User: The target is large ribosomal subunit protein eL30 from Methanomicrobia: MTKAKRVEYADVNRELQKVISDGKVVLGARETKKALRRRDAKLVIHASNCPQSLKYEIKELCEEAGVPIHEYHANSIELGLACGKPYSVASLCVLDTGGTDILRVLASSKVSGSGSDER

The starting nanobody, numbered sequentially like the target: QVQLQESGGGLVEAGGSLRLSCLGSGLTDEIQAYGWFRQAPGKEREFVASIILSSGSRNYADSVKGRFTISRDNAKNTVYLQMSSLKPEDTAVYYCAGALEGKGPVWGQGTQVTVSS

Predicted structure:
């Protein structure tokens, strides 16, 4: 079986860096929830080790706002570094993609561990 | 406590190379990842490169891909940034950072890199 359409982690990290530079991103759970309630959010990303209670809360807000949500392939330290921060980031919210391909790149990706759990 | 000290900065002509070092001391076994960051005059500090110690996974800013390489000494206490094909826009103070689970990051004091044309 071929895996011809898997998104490379390097591509995700590259687009995330572009969004940080050229777009508008808020980091952290509080800012993410605030942006979702204001209807400012375009996309939510959470780390693989994001606490389950936070994931549930953000998922409900995303469904209400019609905002896509993506699980990052690595933990919160790695997500923080991908955002150019040396601290843990459990959740973040994109407010403006800045003309980057972040939404398209993530839409073509498959969350291997999470994506197999049909709920 | 953990302390980081950068070295290896200096003046170099465009197209040249430099190797920065980040020497850790103290409880360095608690560091899970290292990063290099830089701050040019009048600009905010920006990400350059990172390495995750457990996996060896590396990440780079687009502006330095193909020109810079982050690496770690097998002796565990030194992280390097090999910079090549340097450009004037690479001029900045370069900082080493250590990521610690459950704690704020540790920063070095910085080393100046100046690239002349």
């Amino acid at each position: 079986m071929t895996k011809a359409k898997r998104v490379e982690y390097a591509d995700v990290n590259r687009e995330l860096q572009k969004v940080i530079s050229d777009g508008k991103v808020v980091l952290g759970a509080r800012e993410t929830k605030k942006a979702l309630r204001r209807r400012d959010a375009k996309l939510v990303i959470h780390a693989s080790n994001c606490p389950q209670s936070l994931k549930y809360e953000i998922k409900e807000l995303c469904e209400e706002a019609g905002v896509p949500i993506h699980e990052y392939h690595a933990n919160s330290i790695e997500l923080g570094l991908a955002c150019g921060k040396p601290y843990s980031v459990a959740s973040l919210c994109v407010l403006d993609t800045g003309g980057t391909d972040i939404l398209r790149v993530l839409a073509s990706s498959k969350v291997s561990g999470s994506g197999s759990d049909e709920r | 406590q953990v302390q980081l000290q950068e070295s290896g900065g200096g003046l170099v002509e465009a197209g040249g190379s430099l190797r920065l070092s980040c020497l850790g001391s103290g409880l360095t076994d608690e560091i899970q990842a290292y990063g290099w960051f830089r701050q040019a005059p009048g600009k905010e500090r920006e990400f350059v490169a990172s390495i995750i110690l457990s996996s060896g996974s590396r990440n780079y800013a687009d502006s330095v891909k193909g020109r810079f390489t982050i690496s770690r000494d097998n002796a565990k206490n030194t992280v390097y940034l090999q910079m090549s094909s340097l450009k004037p826009e690479d001029t900045a103070v370069y900082y080493c950072a250590g990521a610690l689970e459950g704690k704020g990051p540790v920063w070095g004091q910085g080393t100046q890199v100046t690239v002349s044309s």

All structures and binding changes here are computational predictions, not laboratory measurements. What happens with I52->V, A99->T and P105->M in the binder?

Advisor: This variant is predicted to be severely damaging. Originally, I52 in CDR2 rests against target E78, while in CDR3 A99 grazes target I77 and P86, and P105 lies against P86. The variant cannot be placed reliably, so its contacts are unknown. The starting design remains the template, the best design so far.

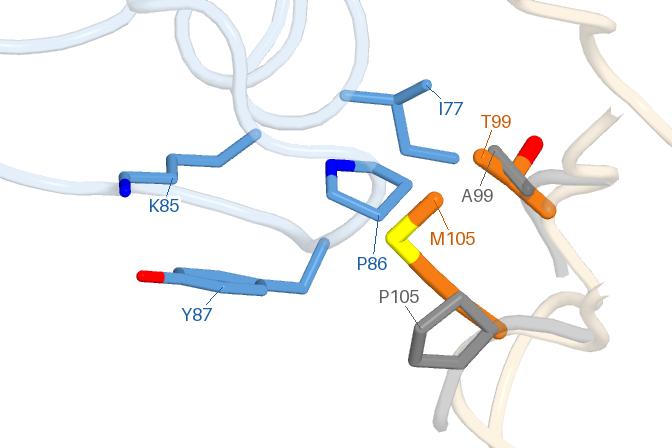
P105->M and A99->T overlaid on the template's pose near target I77 and P86, with old side chains gray, new ones orange and target residues blue. Dashes in these pictures mark polar contacts in a single prediction; the text goes by what most predictions agree on, which may be fewer bonds.

User: What about A33->M with I52->L?

Advisor: The pair is predicted to be damaging. A33 in CDR1 sits just within reach of target I77 and L81, and I52 meets target E78. No dependable arrangement emerges afterward; methionine may need more room than is available.

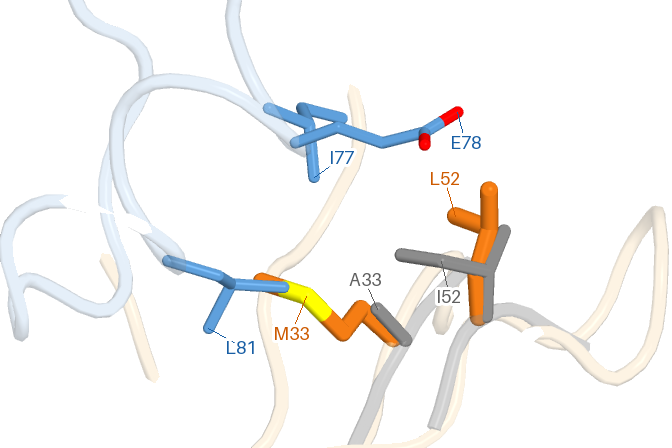
A33->M and I52->L on the template's pose, beside target I77, E78 and L81.

User: And L100->F with G102->K, in CDR3?

Advisor: These are predicted to be advantageous, and both enter the template. Neither original residue holds a steady contact. F100 now brushes target I77 and S88, while K102 stays free. The aromatic ring may cover some nonpolar surface, but such light contact explains little.

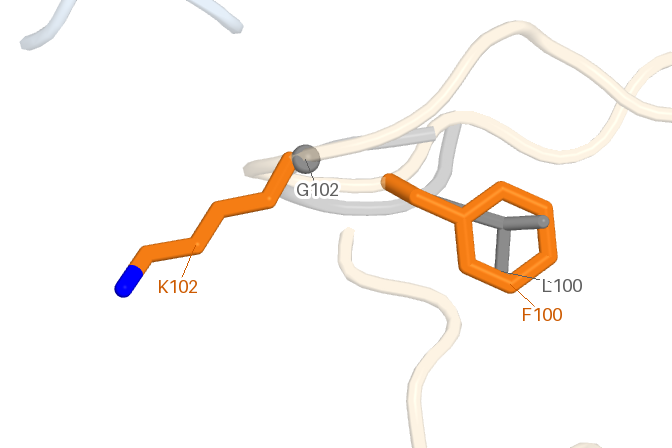
L100->F and G102->K, with no target residue near enough to draw.

User: What if F100->L comes with P105->I?

Advisor: The predicted effect is heavily damaging. The rings meeting target I77, S88 and P86 are gone, and the new placement is uncertain. Since this also reverses part of the previous change, the proline's share is unclear.

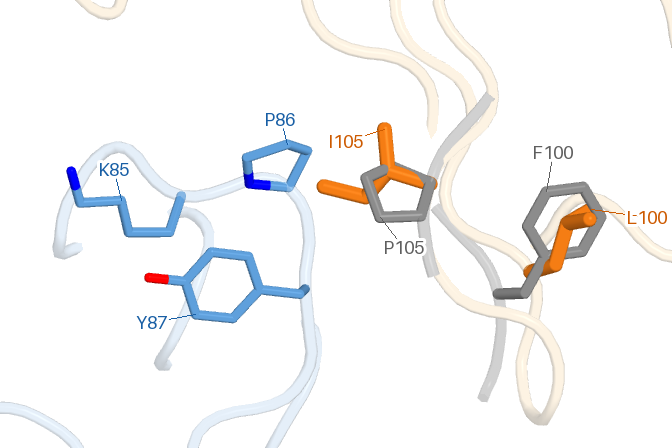
P105->I and F100->L on the template's pose, with target K85, P86 and Y87.

User: How do S57->I and N59->H fare in CDR2?

Advisor: They are predicted to be damaging. I57 loses serine's light touch on target E78 and has no hydroxyl to offer it. N59 skims target N13, Q17, L81 and A82, whereas H59 reaches only N13, suggesting a poorer fit.

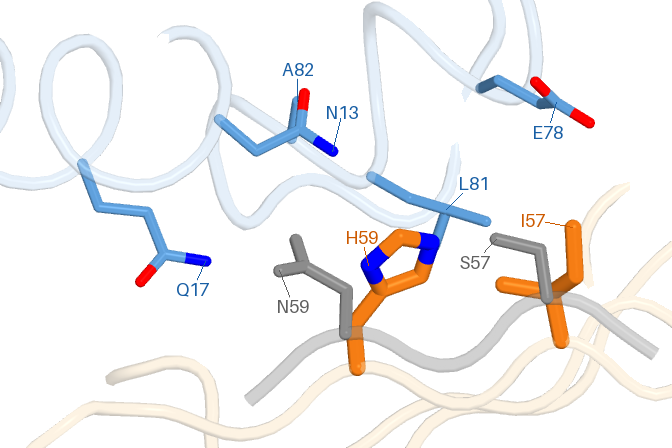
N59->H and S57->I with target N13, Q17, E78, L81 and A82.

User: What about S57->Y, E101->L and P105->W?

Advisor: Together they are predicted to be very damaging. In the template, S57 borders target E78, E101 in CDR3 borders target I77 and S88, and P105 meets target P86. The variant has no trustworthy placement, perhaps because the large aromatics crowd the interface.

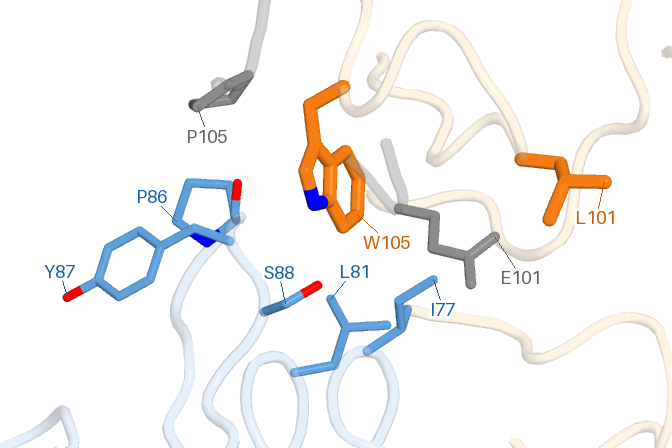
P105->W and E101->L near target I77, P86, Y87 and S88.

User: And A33->L with N59->F?

Advisor: This variant is predicted to be strongly damaging. It adds bulk where the template lightly touches target I77 and L81, and removes an amide near target N13 and Q17. Either could hurt, but the new contacts are unresolved.

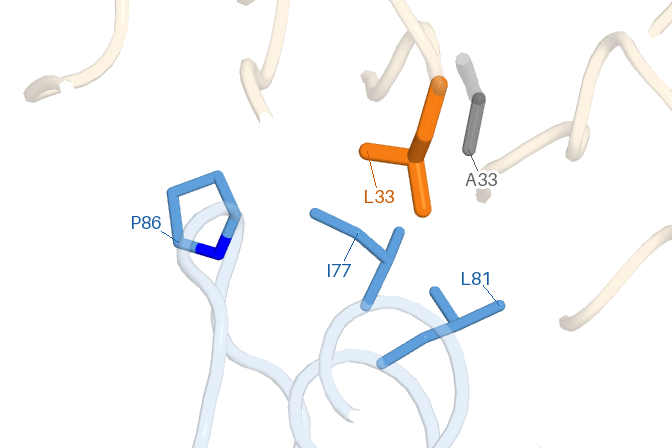
A33->L beside target I77, L81 and P86.

User: What do I52->T and S55->N do?

Advisor: They are predicted to be tolerated, leaving the template unchanged. T52 keeps isoleucine's contact with target E78 and adds a hydrogen bond, while N55 in CDR2 grazes E78 as serine does. Binder A99 also settles against target I77, yet these additions bring no clear gain.

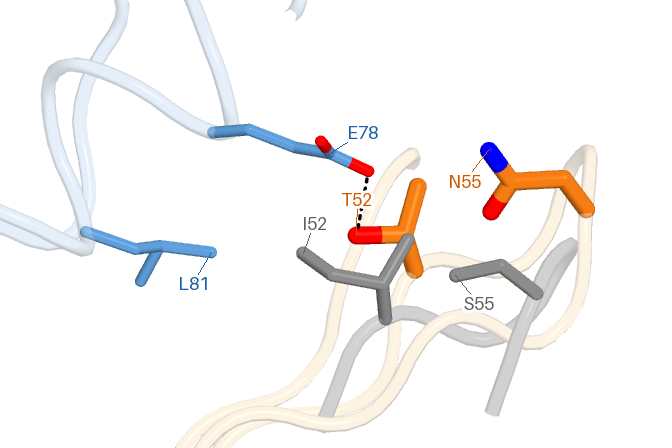
I52->T and S55->N beside target E78 and L81.

User: How about A33->L with P105->A?

Advisor: The prediction is severely damaging, with no reliable pose. Leucine may crowd the space A33 occupies by target I77 and L81, while alanine lacks the rigid ring that P105 lays against target P86.

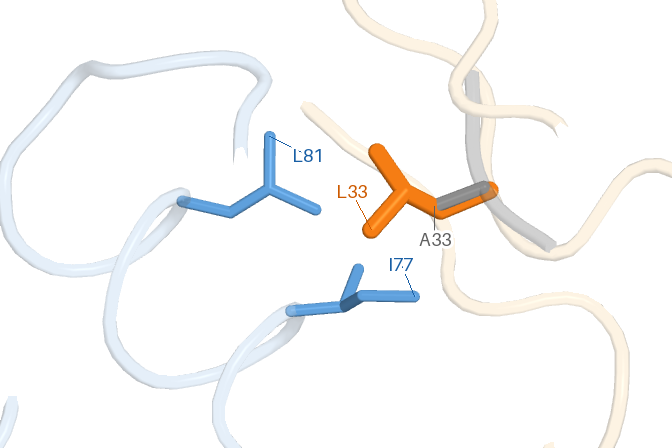
A33->L on the template's pose, near target I77 and L81.

User: And S55->L with E101->D?

Advisor: This pair is predicted to be highly damaging. S55 lies by target E78, and E101 by target I77 and S88; their replacements cannot be located confidently. Leucine may suit an acidic neighbor poorly, and aspartate keeps the charge but shortens the reach.

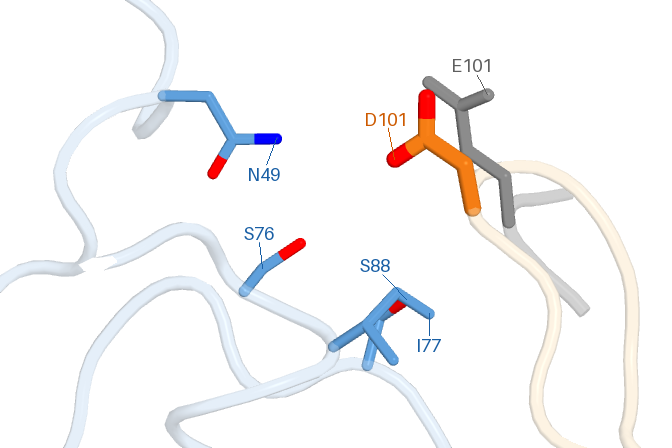
E101->D with target N49, S76, I77 and S88.

User: What comes of Q32->E, A33->G and S57->R?

Advisor: They are predicted to be tolerated, with no real gain, so the template stands. E32 in CDR1 leans on target I77 as glutamine does, and G33 keeps only a faint touch on target L81. R57 reaches beyond serine to target Y9 and forms a salt bridge with E78, while binder F47 gains contact with target Q17.

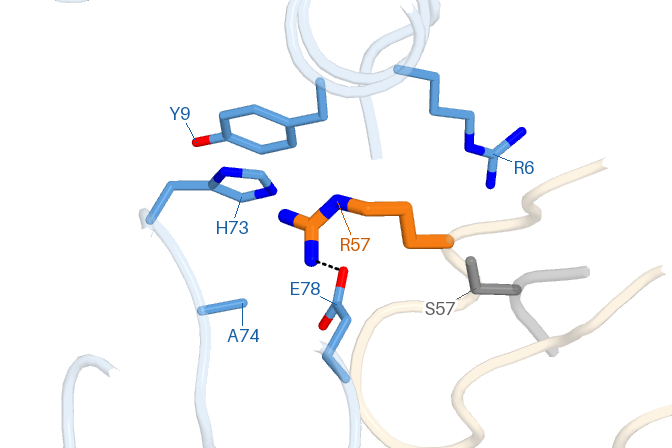
S57->R among target R6, Y9, H73, A74 and E78.

User: What about N59->A and F100->W?

Advisor: These are predicted to be very damaging. Alanine removes the amide near target N13 and Q17, and tryptophan enlarges the ring near target I77 and S88. Without a credible pose, the cause stays open.

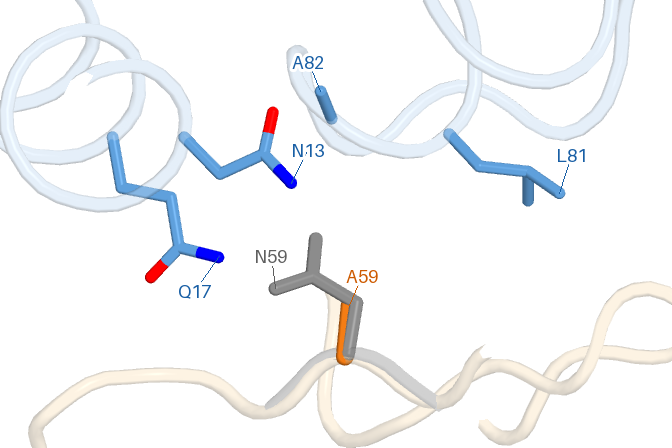
N59->A on the template's pose, near target N13, Q17, L81 and A82.

User: And S50->V, S55->Y and A99->V?

Advisor: A severely damaging result is predicted. S50 in CDR2 nestles against target L81, while S55 skims target E78 and A99 skims target I77 and P86. Every replacement is larger, so crowding is plausible, though the variant's contacts are undetermined.

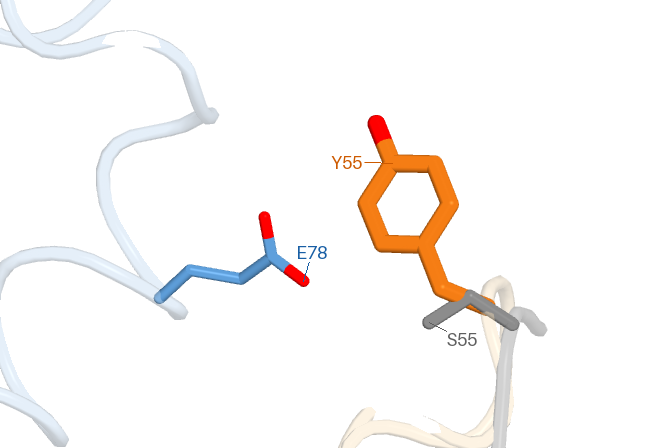
S55->Y on the template's pose, beside target E78.

User: What if S50->V is paired with F100->Y?

Advisor: That is also predicted to be strongly damaging, with no settled placement. Valine puts a branched side chain where serine meets target L81, and tyrosine adds a hydroxyl to the ring near target I77. The recurrence of V50 casts suspicion on it without isolating it.

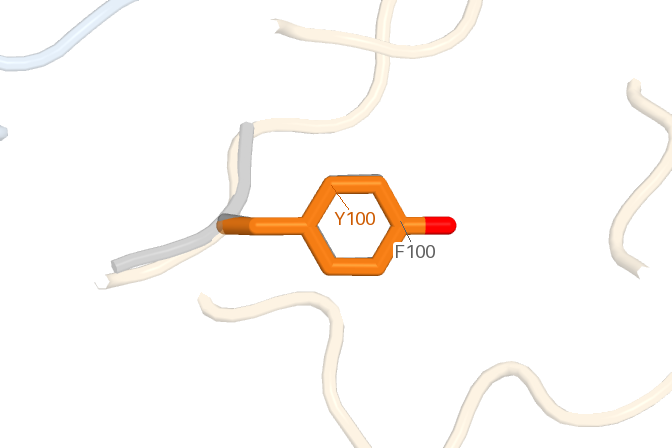
F100->Y on the template's pose, with no target residue near enough to draw.

User: How do S50->T, F100->D and P105->N fare?

Advisor: They are predicted to be heavily damaging. Polar groups replace the rings by target I77 and P86, and threonine adds a branch by target L81. Lost nonpolar packing could explain this, but no firm pose shows it.

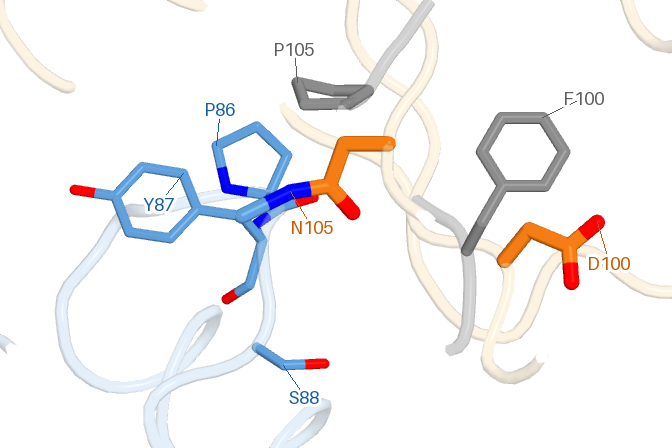
P105->N and F100->D near target P86, Y87 and S88.

User: What about A33->G, A99->V and K103->G?

Advisor: This variant is predicted to be advantageous and becomes the template. Where alanine only grazes the target, V99 presses against its nonpolar I77, L81 and P86. G33 gives up its light contacts, possibly making room for valine, and G103 in CDR3 newly brushes target Y87. Binder S57 and N59 gain hydrogen bonds to target E78 and N13, respectively, although binder A97 loses contact with target P86. Since V99 also appears in a severely damaging variant, its surroundings probably matter.

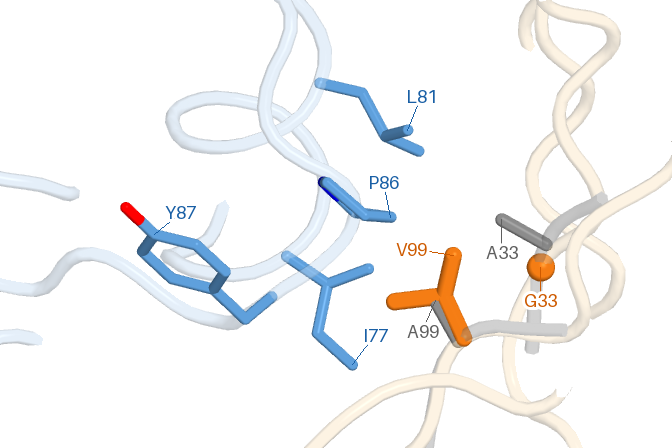
A99->V and A33->G with target I77, L81, P86 and Y87.

User: And L53->V with S54->G?

Advisor: The pair is predicted to be advantageous and joins the template. Neither CDR2 position contacts the target consistently before or after, so contacts do not explain the gain. Glycine might let the loop turn more easily.

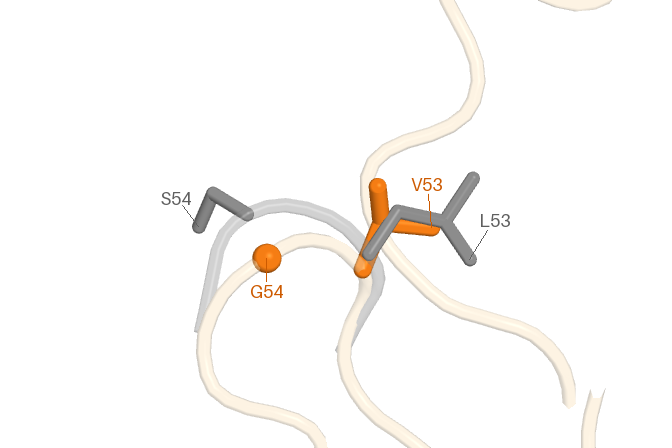
L53->V and S54->G, with no target residue near enough to draw.

User: What do E30->I, Q32->K and R58->T do?

Advisor: They are predicted to be tolerated but are not carried forward. Positions 30 in CDR1 and 58 in CDR2 make no lasting contact either way. K32 rests on target I77 as glutamine and glutamate do, suggesting that the side chain's carbon stretch matters more than its charge.

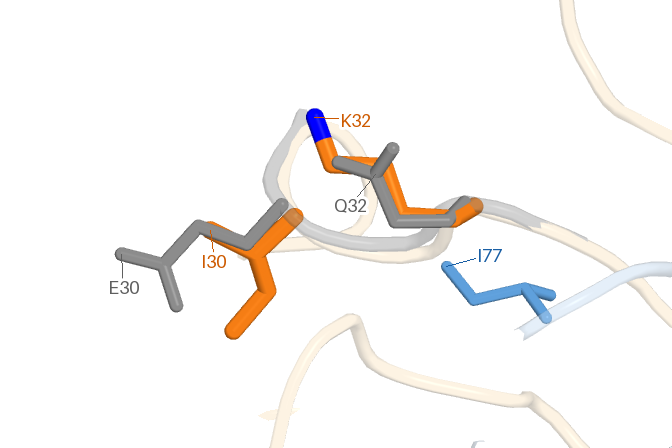
Q32->K and E30->I with target I77.

User: Which design is best overall, and what does this target want?

Advisor: The best carries A33->G, L53->V, S54->G, A99->V, L100->F, G102->K and K103->G: QVQLQESGGGLVEAGGSLRLSCLGSGLTDEIQGYGWFRQAPGKEREFVASIIVGSGSRNYADSVKGRFTISRDNAKNTVYLQMSSLKPEDTAVYYCAGVFEKGGPVWGQGTQVTVSS

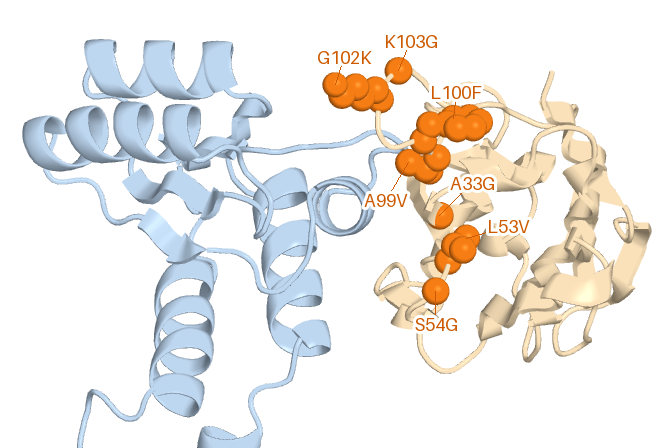
The whole final complex, with the target pale blue, the binder pale orange and side chains that differ from the start as orange spheres.

Its predicted binding is far better than the starting design's, with moderate confidence in the interface.

The predictions favor nonpolar coverage of target I77, L81, P86 and Y87. Binder V99 touches all of these, with P105 and framework F37 and W107 gathered around target P86, Q32 on target I77 and S50 on target L81. Polar partners suit the neighboring surface: binder S57 hydrogen-bonds to target E78, where I52 also rests, N59 meets target N13, and Y60 makes a backbone hydrogen bond to target Q17.

They also favor keeping binder position 33 small, with serine at 50, asparagine at 59, phenylalanine at 100 and proline at 105, while position 32 accepts either charge. They disfavor bulk at 33, branching at 50 and loss of that proline, and an extra bond to target E78 does not guarantee improvement. Because every variant combines replacements, each of these preferences remains an inference.